# Side-chain preferences of a minibinder for 3-deoxy-manno-octulosonate cytidylyltransferase

A helical tyrosine, offering both an aromatic face and a hydroxyl group, marked the binding site on this target, the 3-deoxy-manno-octulosonate cytidylyltransferase from Bacillota. Variants of a 70-residue minibinder were compared at that site, each built from and judged against the best design so far. All structures and effects were computed rather than measured.

Target sequence: MKVICVVQARMGSERLPGKVIKKLGGKPMVLFTLERLSKSRYIDKLVLATSDKKQDDPLAREVSEAGFDVFRGDEDNVLKRYAETVKKYMGDEQCAVVRVTGDCPFIDPVIVDNVITNFLYNDNDYVRLDVPDSFIRGFDVEVFSSKAMLEVYNKVKDVNTEEYAPYKEHVTLYMYRHPKEYHVGYVKGNEKFSKDYRLCVDTKEDFQLVENICKHFQDEYVSASNIVSYLDENPEVSAINSEINQKKA

Starting binder: SMRKIVMLKYIEVLKDVLENGNKEEAEATIADADMFLGMVEKDGPNLSPELLGLGREIRELNEAVKKRFA

The predicted pose of the binder on its target:
């Protein structure tokens, strides 16, 4: 089964405008996400999915110039953008779709691979990392069947009600809210990864935290395990963003 | 079956790392295989004899990689 990873990202951000191309260790933050994901043993195709709006031109340019594929689609209908991206790359056969956001610079390819193999091994339509309940936020990954996602898209695309608007914005929400129709699985954290840390970037303080990590290791490909050990041993580092009122996803 | 395909892929990767890998590759592969084997163990006796055999082979190879790169 082909595995297609779609990284969604936009320049728009209320708390940190242009965050995805803000320089981390001398390169745009989104490239940390993409380059780390390129180390996956199971991802066959990696694509950045962004909007077709002019404001996202700098993001598309940075990513394409770094040698990654870019798909440009609907700004707000993220489900449509995913459906169109996957249809472009899947060919004639159904595939596994991996969803990652471009604001997770330390996404871990080993954790991602394990969620992929959990999906492939089990009979779930959708498997997610159990964030934030038992897994640190910032390693977030979701894997689902192209068949299930395309079914949802076809159910939702022509329904223009207030009830259905969130299903267009949030790729996996329909499956999550319909457990009698779609089987949802979870990958839970262990003692190491069941911590109250935040390694995704929404605020200036989040960015300062990931800058500290980047400067400390001098290694773009540092493992999630080593990052967590560093934070465990250095509570003043995790304190950088611990007092920020965090926006719920 | 997809379960068989996934398990054969783990065997292939572990064999390659054991023969041709380095310590960094071994550490990543061990971490992934440990998490996968934990999931397989939850299925336990409900697996077919074929899948149980593949699970044992993955476990044996993972232990061999751990030993070589300890």
């Amino acid at each position: 089964m082909k595995v297609i990873c779609v990284v969604q990202a936009r320049m728009g951000s209320e708390r940190l405008p242009g965050k995805v191309i803000k320089k981390l260790g001398g390169k745009p933050m989104v490239l940390f996400t993409l380059e780390r994901l390129s180390k996956s043993r199971y991802i066959d195709k990696l694509v950045l999915a962004t909007s077709d709006k002019k404001q996202d031109d700098p993001l598309a340019r940075e990513v394409s110039e770094a040698g990654f594929d870019v798909f440009r689609g609907d700004e707000d209908n993220v489900l449509k953008r995913y459906a169109e991206t996957v249809k472009k790359y899947m060919g004639d056969e159904q595939c596994a779709v991996v969803r990652v956001t471009g604001d997770c610079p330390f996404i871990d390819p080993v954790i991602v691979d394990n969620v992929i193999t959990n999906f492939l091994y089990n009979d779930n339509d959708y498997v997610r990392l159990d964030v934030p309940d038992s897994f640190i936020r910032g390693f977030d990954v979701e894997v689902f069947s192209s068949k299930a996602m395309l079914e949802v898209y076809n159910k939702v695309k022509d329904v223009n009600t207030e009830e259905y608007a969130p299903y267009k914005e949030h790729v996996t929400l329909y499956m999550y809210r319909h457990p009698k129709e779609y089987h949802v699985g979870y990958v839970k954290g262990n003692e190491k990864f069941s911590k109250d840390y935040r390694l995704c970037v929404d605020t200036k303080e989040d960015f300062q935290l990931v800058e500290n990590i980047c400067k400390h290791f001098q290694d773009e490909y540092v493992s999630a395990s080593n990052i967590v050990s560093y934070l465990d041993e250095n509570p003043e580092v995790s304190a950088i963003n611990s007092e920020i009122n965090q926006k719920k996803a | 079956s997809m379960r068989k395909i996934v398990m054969l892929k783990y065997i292939e990767v572990l064999k390659d790392v054991l023969e041709n890998g380095n310590k960094e590759e071994a550490e990543a592969t061990i971490a992934d295989a440990d998490m996968f084997l934990g999931m397989v163990e939850k299925d336990g006796p409900n697996l077919s004899p074929e899948l149980l055999g593949l699970g044992r082979e993955i476990r044996e190879l993972n232990e061999a990689v751990k030993k070589r790169f300890a």

The tyrosine, Y121, was initially surrounded by binder R3, F36, M39, V40 and D43. The binder's first helix also ran past target L120, T117, Y42 and R41, while its second passed D113, N114 and N118.

## The second helix and the surface around target N114

The first design combined K9L and M35H, and predicted affinity fell. Binder L9 still lay against target Y42, but H35 touched target V187 where methionine had touched N114. Losing either the lysine's charge or the methionine's flexible, nonpolar chain could have been responsible.

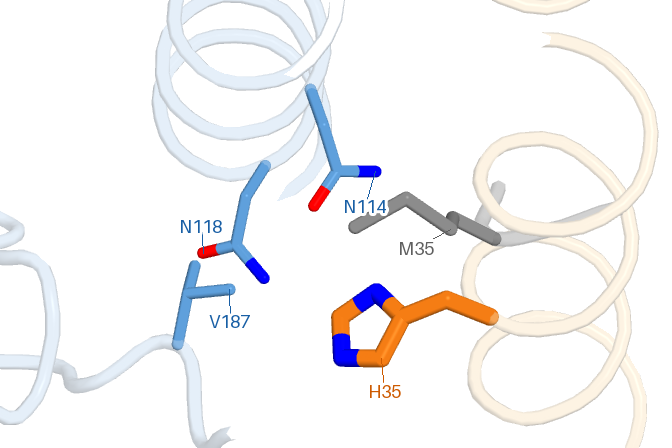
Binder swap M35H near target N114, N118 and V187, with the old side chain gray, the new one orange and target residues blue. These views use one predicted model apiece and draw its polar contacts as dashes; a bond that most other predictions lack is treated as absent in the text.

D32E alone left predicted affinity essentially unchanged. The longer binder side chain reached target V110 and D113, but its negative charge remained close to that of D113.

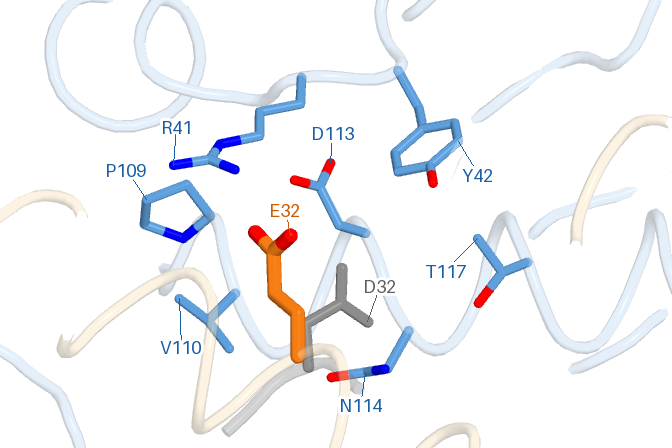
Binder swap D32E beside target V110, D113 and N114.

Reversing the charge with D32K also made little difference to predicted affinity. A salt bridge to target D113 replaced the like-charge pairing, but perhaps repaid little more than the cost of taking both charges away from water. Neither swap was kept.

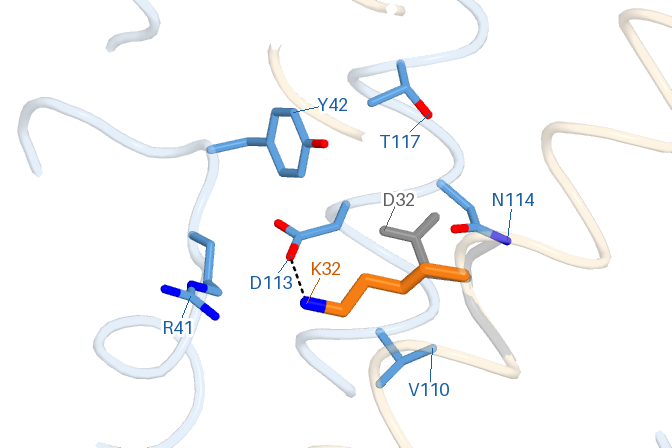
Binder swap D32K beside target V110, D113 and N114.

With V17D and F36Y together, predicted affinity fell sharply. Binder V17 had only grazed target R41, whereas F36 had rested against target T117 and Y121. The variant could not be placed reliably, so its contacts were unknown. Both swaps added polarity, which can be costly without a suitable partner.

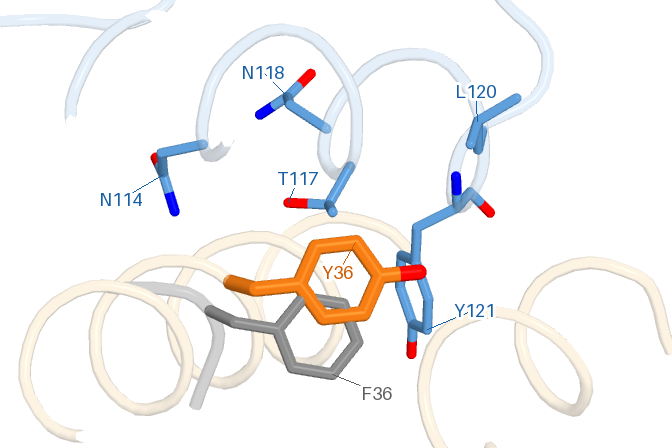
Binder swap F36Y, laid onto the earlier design's pose, near target T117 and Y121.

## The first helix and the loop at target R41 and Y42

Predicted affinity fell when Y10R was paired with V13S. Binder R10 preserved the tyrosine's hydrogen bond to target T117, while S13 exchanged valine's packing against target R41 for a hydrogen bond. That bond may have been a poor substitute for nonpolar contact, although placing another positive charge near R41 could also have hurt.

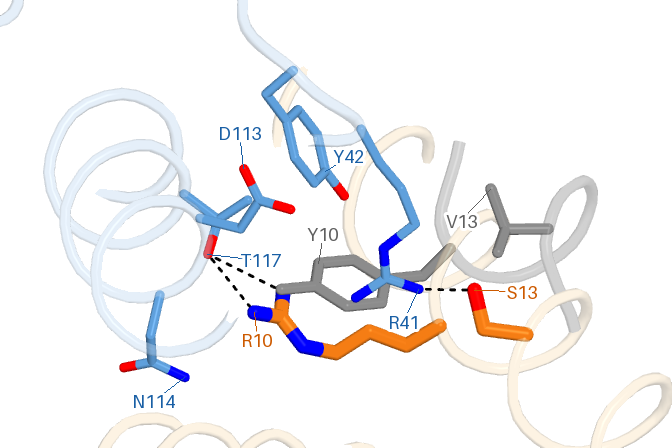
Binder swaps Y10R and V13S with target R41, Y42 and T117.

The single swap V13Y held predicted affinity about level. The ring kept valine's contact with target R41, extended to Y42 and hydrogen-bonded to the R41 backbone. The added contacts brought no clear benefit, possibly because binder D43 lost its packing against target Y121.

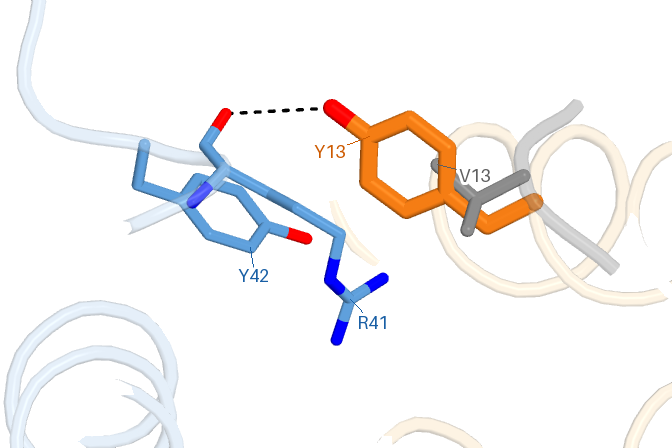
Binder swap V13Y with target R41 and Y42.

A design carrying M2W and V17Y showed a fall in predicted affinity. Binder W2 met target M1 and L120, as methionine had, and Y17 turned a glancing contact with target R41 into packing and a hydrogen bond. These contacts did not explain the loss, and the starting binder remained the best design so far.

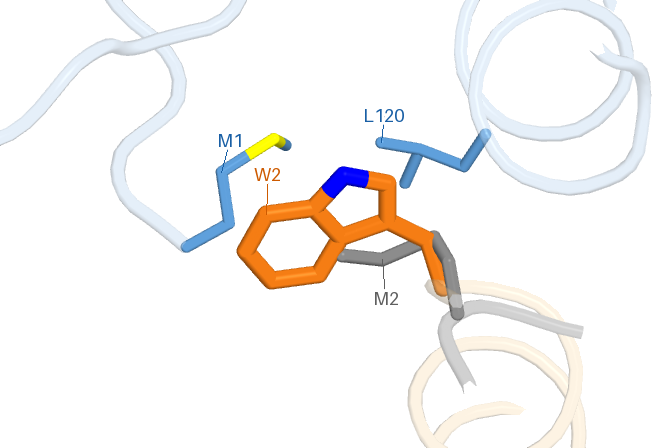
Binder swap M2W with target M1 and L120.

With Y10T, predicted affinity rose sharply. The tyrosine had leaned on target T117 and hydrogen-bonded to it, whereas threonine bonded to target Y42. Elsewhere, binder V6 reached target Y121, V17 settled against target R41, and binder E25 formed a salt bridge with that arginine. Removing a bulky ring probably let both helices sit more snugly, and T10 was carried forward.

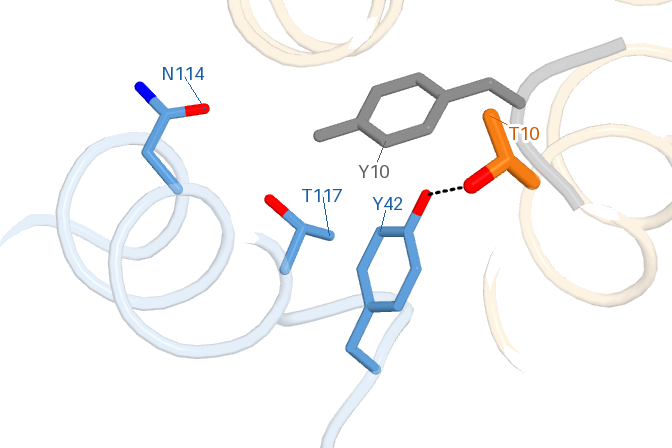
Binder swap Y10T among target Y42, N114 and T117.

V6M and V17L came next, and predicted affinity fell steeply. Binder V6 had nestled among target T117, L120 and Y121, with V17 against target R41. No dependable arrangement emerged for the variant, so crowding by one or both longer side chains remained a conjecture.

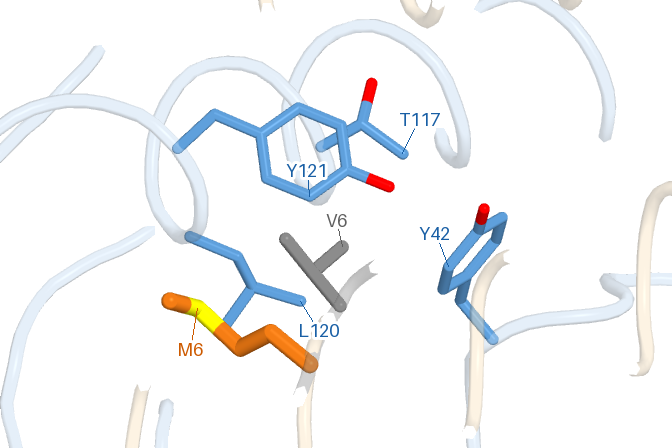
Binder swap V6M near target T117, L120 and Y121.

Combining T10W with D32Q produced a large fall in predicted affinity. Binder W10 touched target T117 and gave up the hydrogen bond to Y42, while Q32 made firmer contact with target V110. Binder V6 and V17 lost their hold on target Y121 and R41, respectively. This partial reversal of the Y10T changes pointed to bulk at position 10, although D32Q could have contributed.

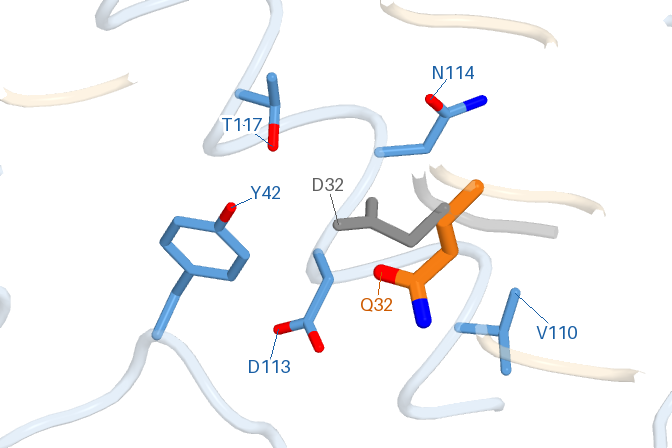
Binder swap D32Q near target V110, D113 and N114.

Predicted affinity rose with T10V and E24R. Valine, similar in size to threonine, replaced the hydrogen bond to target Y42 with nonpolar contact, and binder V13 also reached that ring. On the second helix, R24 formed a salt bridge with target D219, where glutamate had lacked a stable partner. Either change could have supplied the gain, and both entered the best design so far.

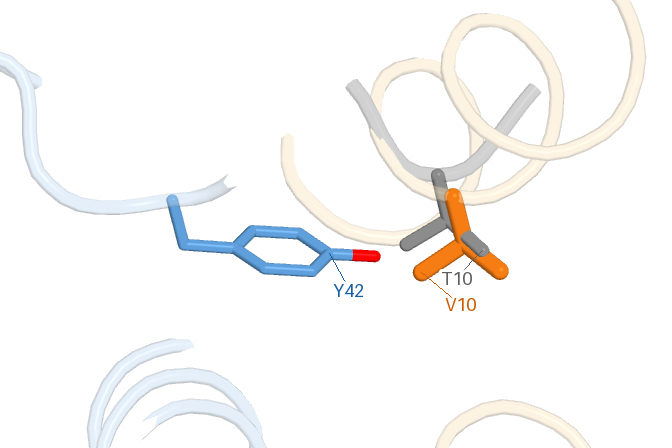
Binder swap T10V beside target Y42.

## The target surface from V110 to Y121

When A31M accompanied D43L, predicted affinity fell. Binder M31 pressed against target V110, which alanine had hardly reached. L43 stayed against target Y121 but could not reproduce the aspartate's hydrogen bond, a plausible cost that the paired swaps did not isolate.

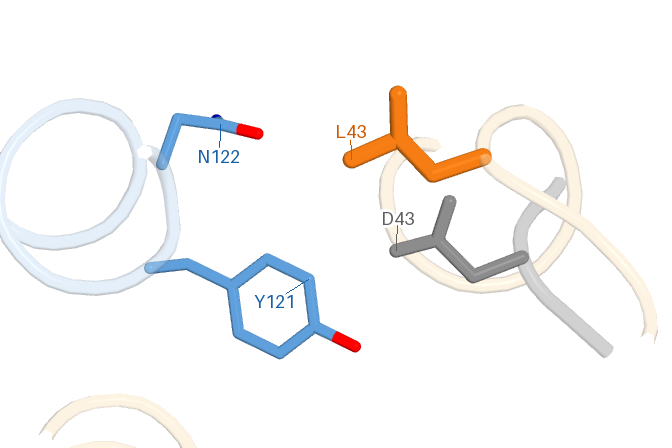
Binder swap D43L with target Y121 and N122.

D32W with M35Q likewise brought a fall in predicted affinity. Where aspartate had only skimmed the target, W32 spread across Y42, D113, N114 and T117 and formed hydrogen bonds. Binder Q35 kept methionine's contact with target N114 and added a hydrogen bond, but binder V10 lost contact with Y42. The indole may have disturbed the neighbouring fit, or position 35 may have been better served by a nonpolar group.

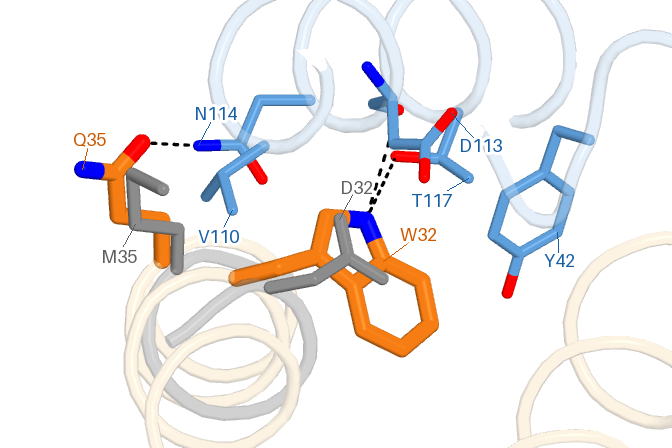
Binder swaps D32W and M35Q among target Y42, D113, N114 and T117.

After D16Q and F36N were introduced, predicted affinity fell markedly. Binder D16 had formed a salt bridge with target R41, and F36 had covered target T117 and Y121. The variant had no trustworthy placement, but neutral amides could supply neither the charge nor the aromatic surface, so either loss could have mattered.

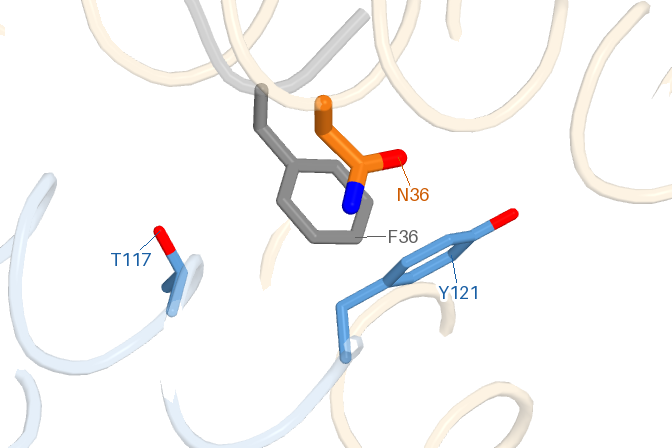
Binder swap F36N with target T117 and Y121.

Pairing D32E with M35F made predicted affinity rise, and both swaps were retained. Binder E32 reached target V110 and D113, despite sharing the latter's charge. F35 extended methionine's contact with target N114 to N118 and V187, and binder K9 gained a hydrogen bond to the backbone of target R41. The broad nonpolar ring was a plausible contributor because D32E alone had been neutral, although that comparison involved an earlier design.

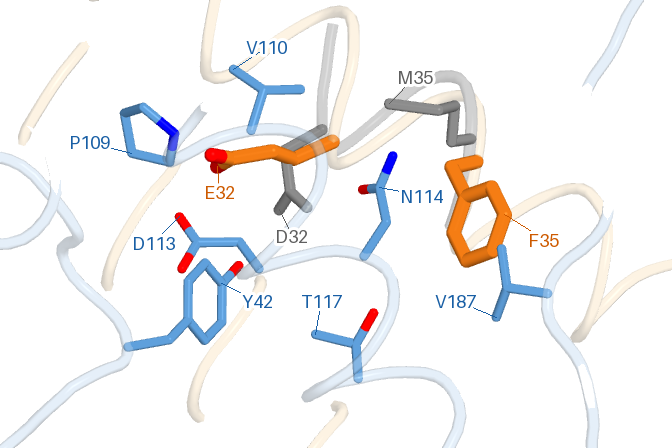
Binder swaps D32E and M35F with target V110, D113, N114 and V187.

## The interface as a whole

The best design overall differed from the start by Y10V, E24R, D32E and M35F. Its predicted affinity was far higher, and its interface was modelled with confidence.

Final binder: SMRKIVMLKVIEVLKDVLENGNKREAEATIAEADFFLGMVEKDGPNLSPELLGLGREIRELNEAVKKRFA

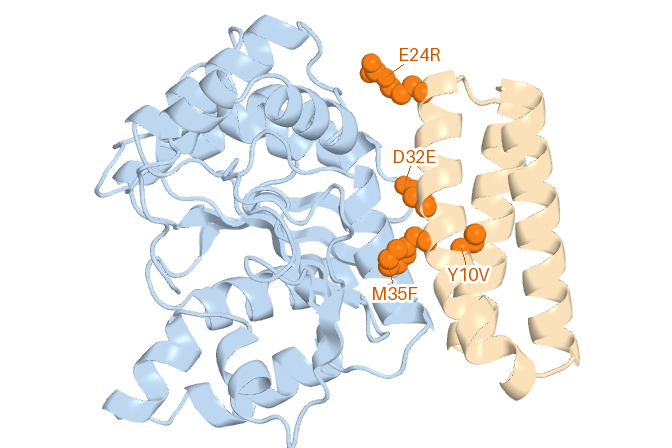
The final complex, with the target pale blue, the binder pale orange and side chains that differ from the start as orange spheres.

The predictions favored a binder that enclosed target Y121 with nonpolar V6, F36, M39 and V40, supported by hydrogen bonds from R3 and D43. The clearest preference was for a small side chain, threonine or valine, at binder position 10 beside target Y42. Less certainly, the models favored phenylalanine at 35, arginine at 24 opposite target D219, and acidic residues at 16 and 25 around target R41. Binder position 32 tolerated either charge, and position 13 accepted valine or tyrosine.

Above all, the predictions argued against bulk at position 10. Paired swaps also cautioned against enlarging V6 or V17, adding polarity at 35 or 36, and removing the hydrogen bond at 43. Additional contacts often failed to raise predicted affinity, which appeared to depend more on compact side chains that let both helices fit the target together.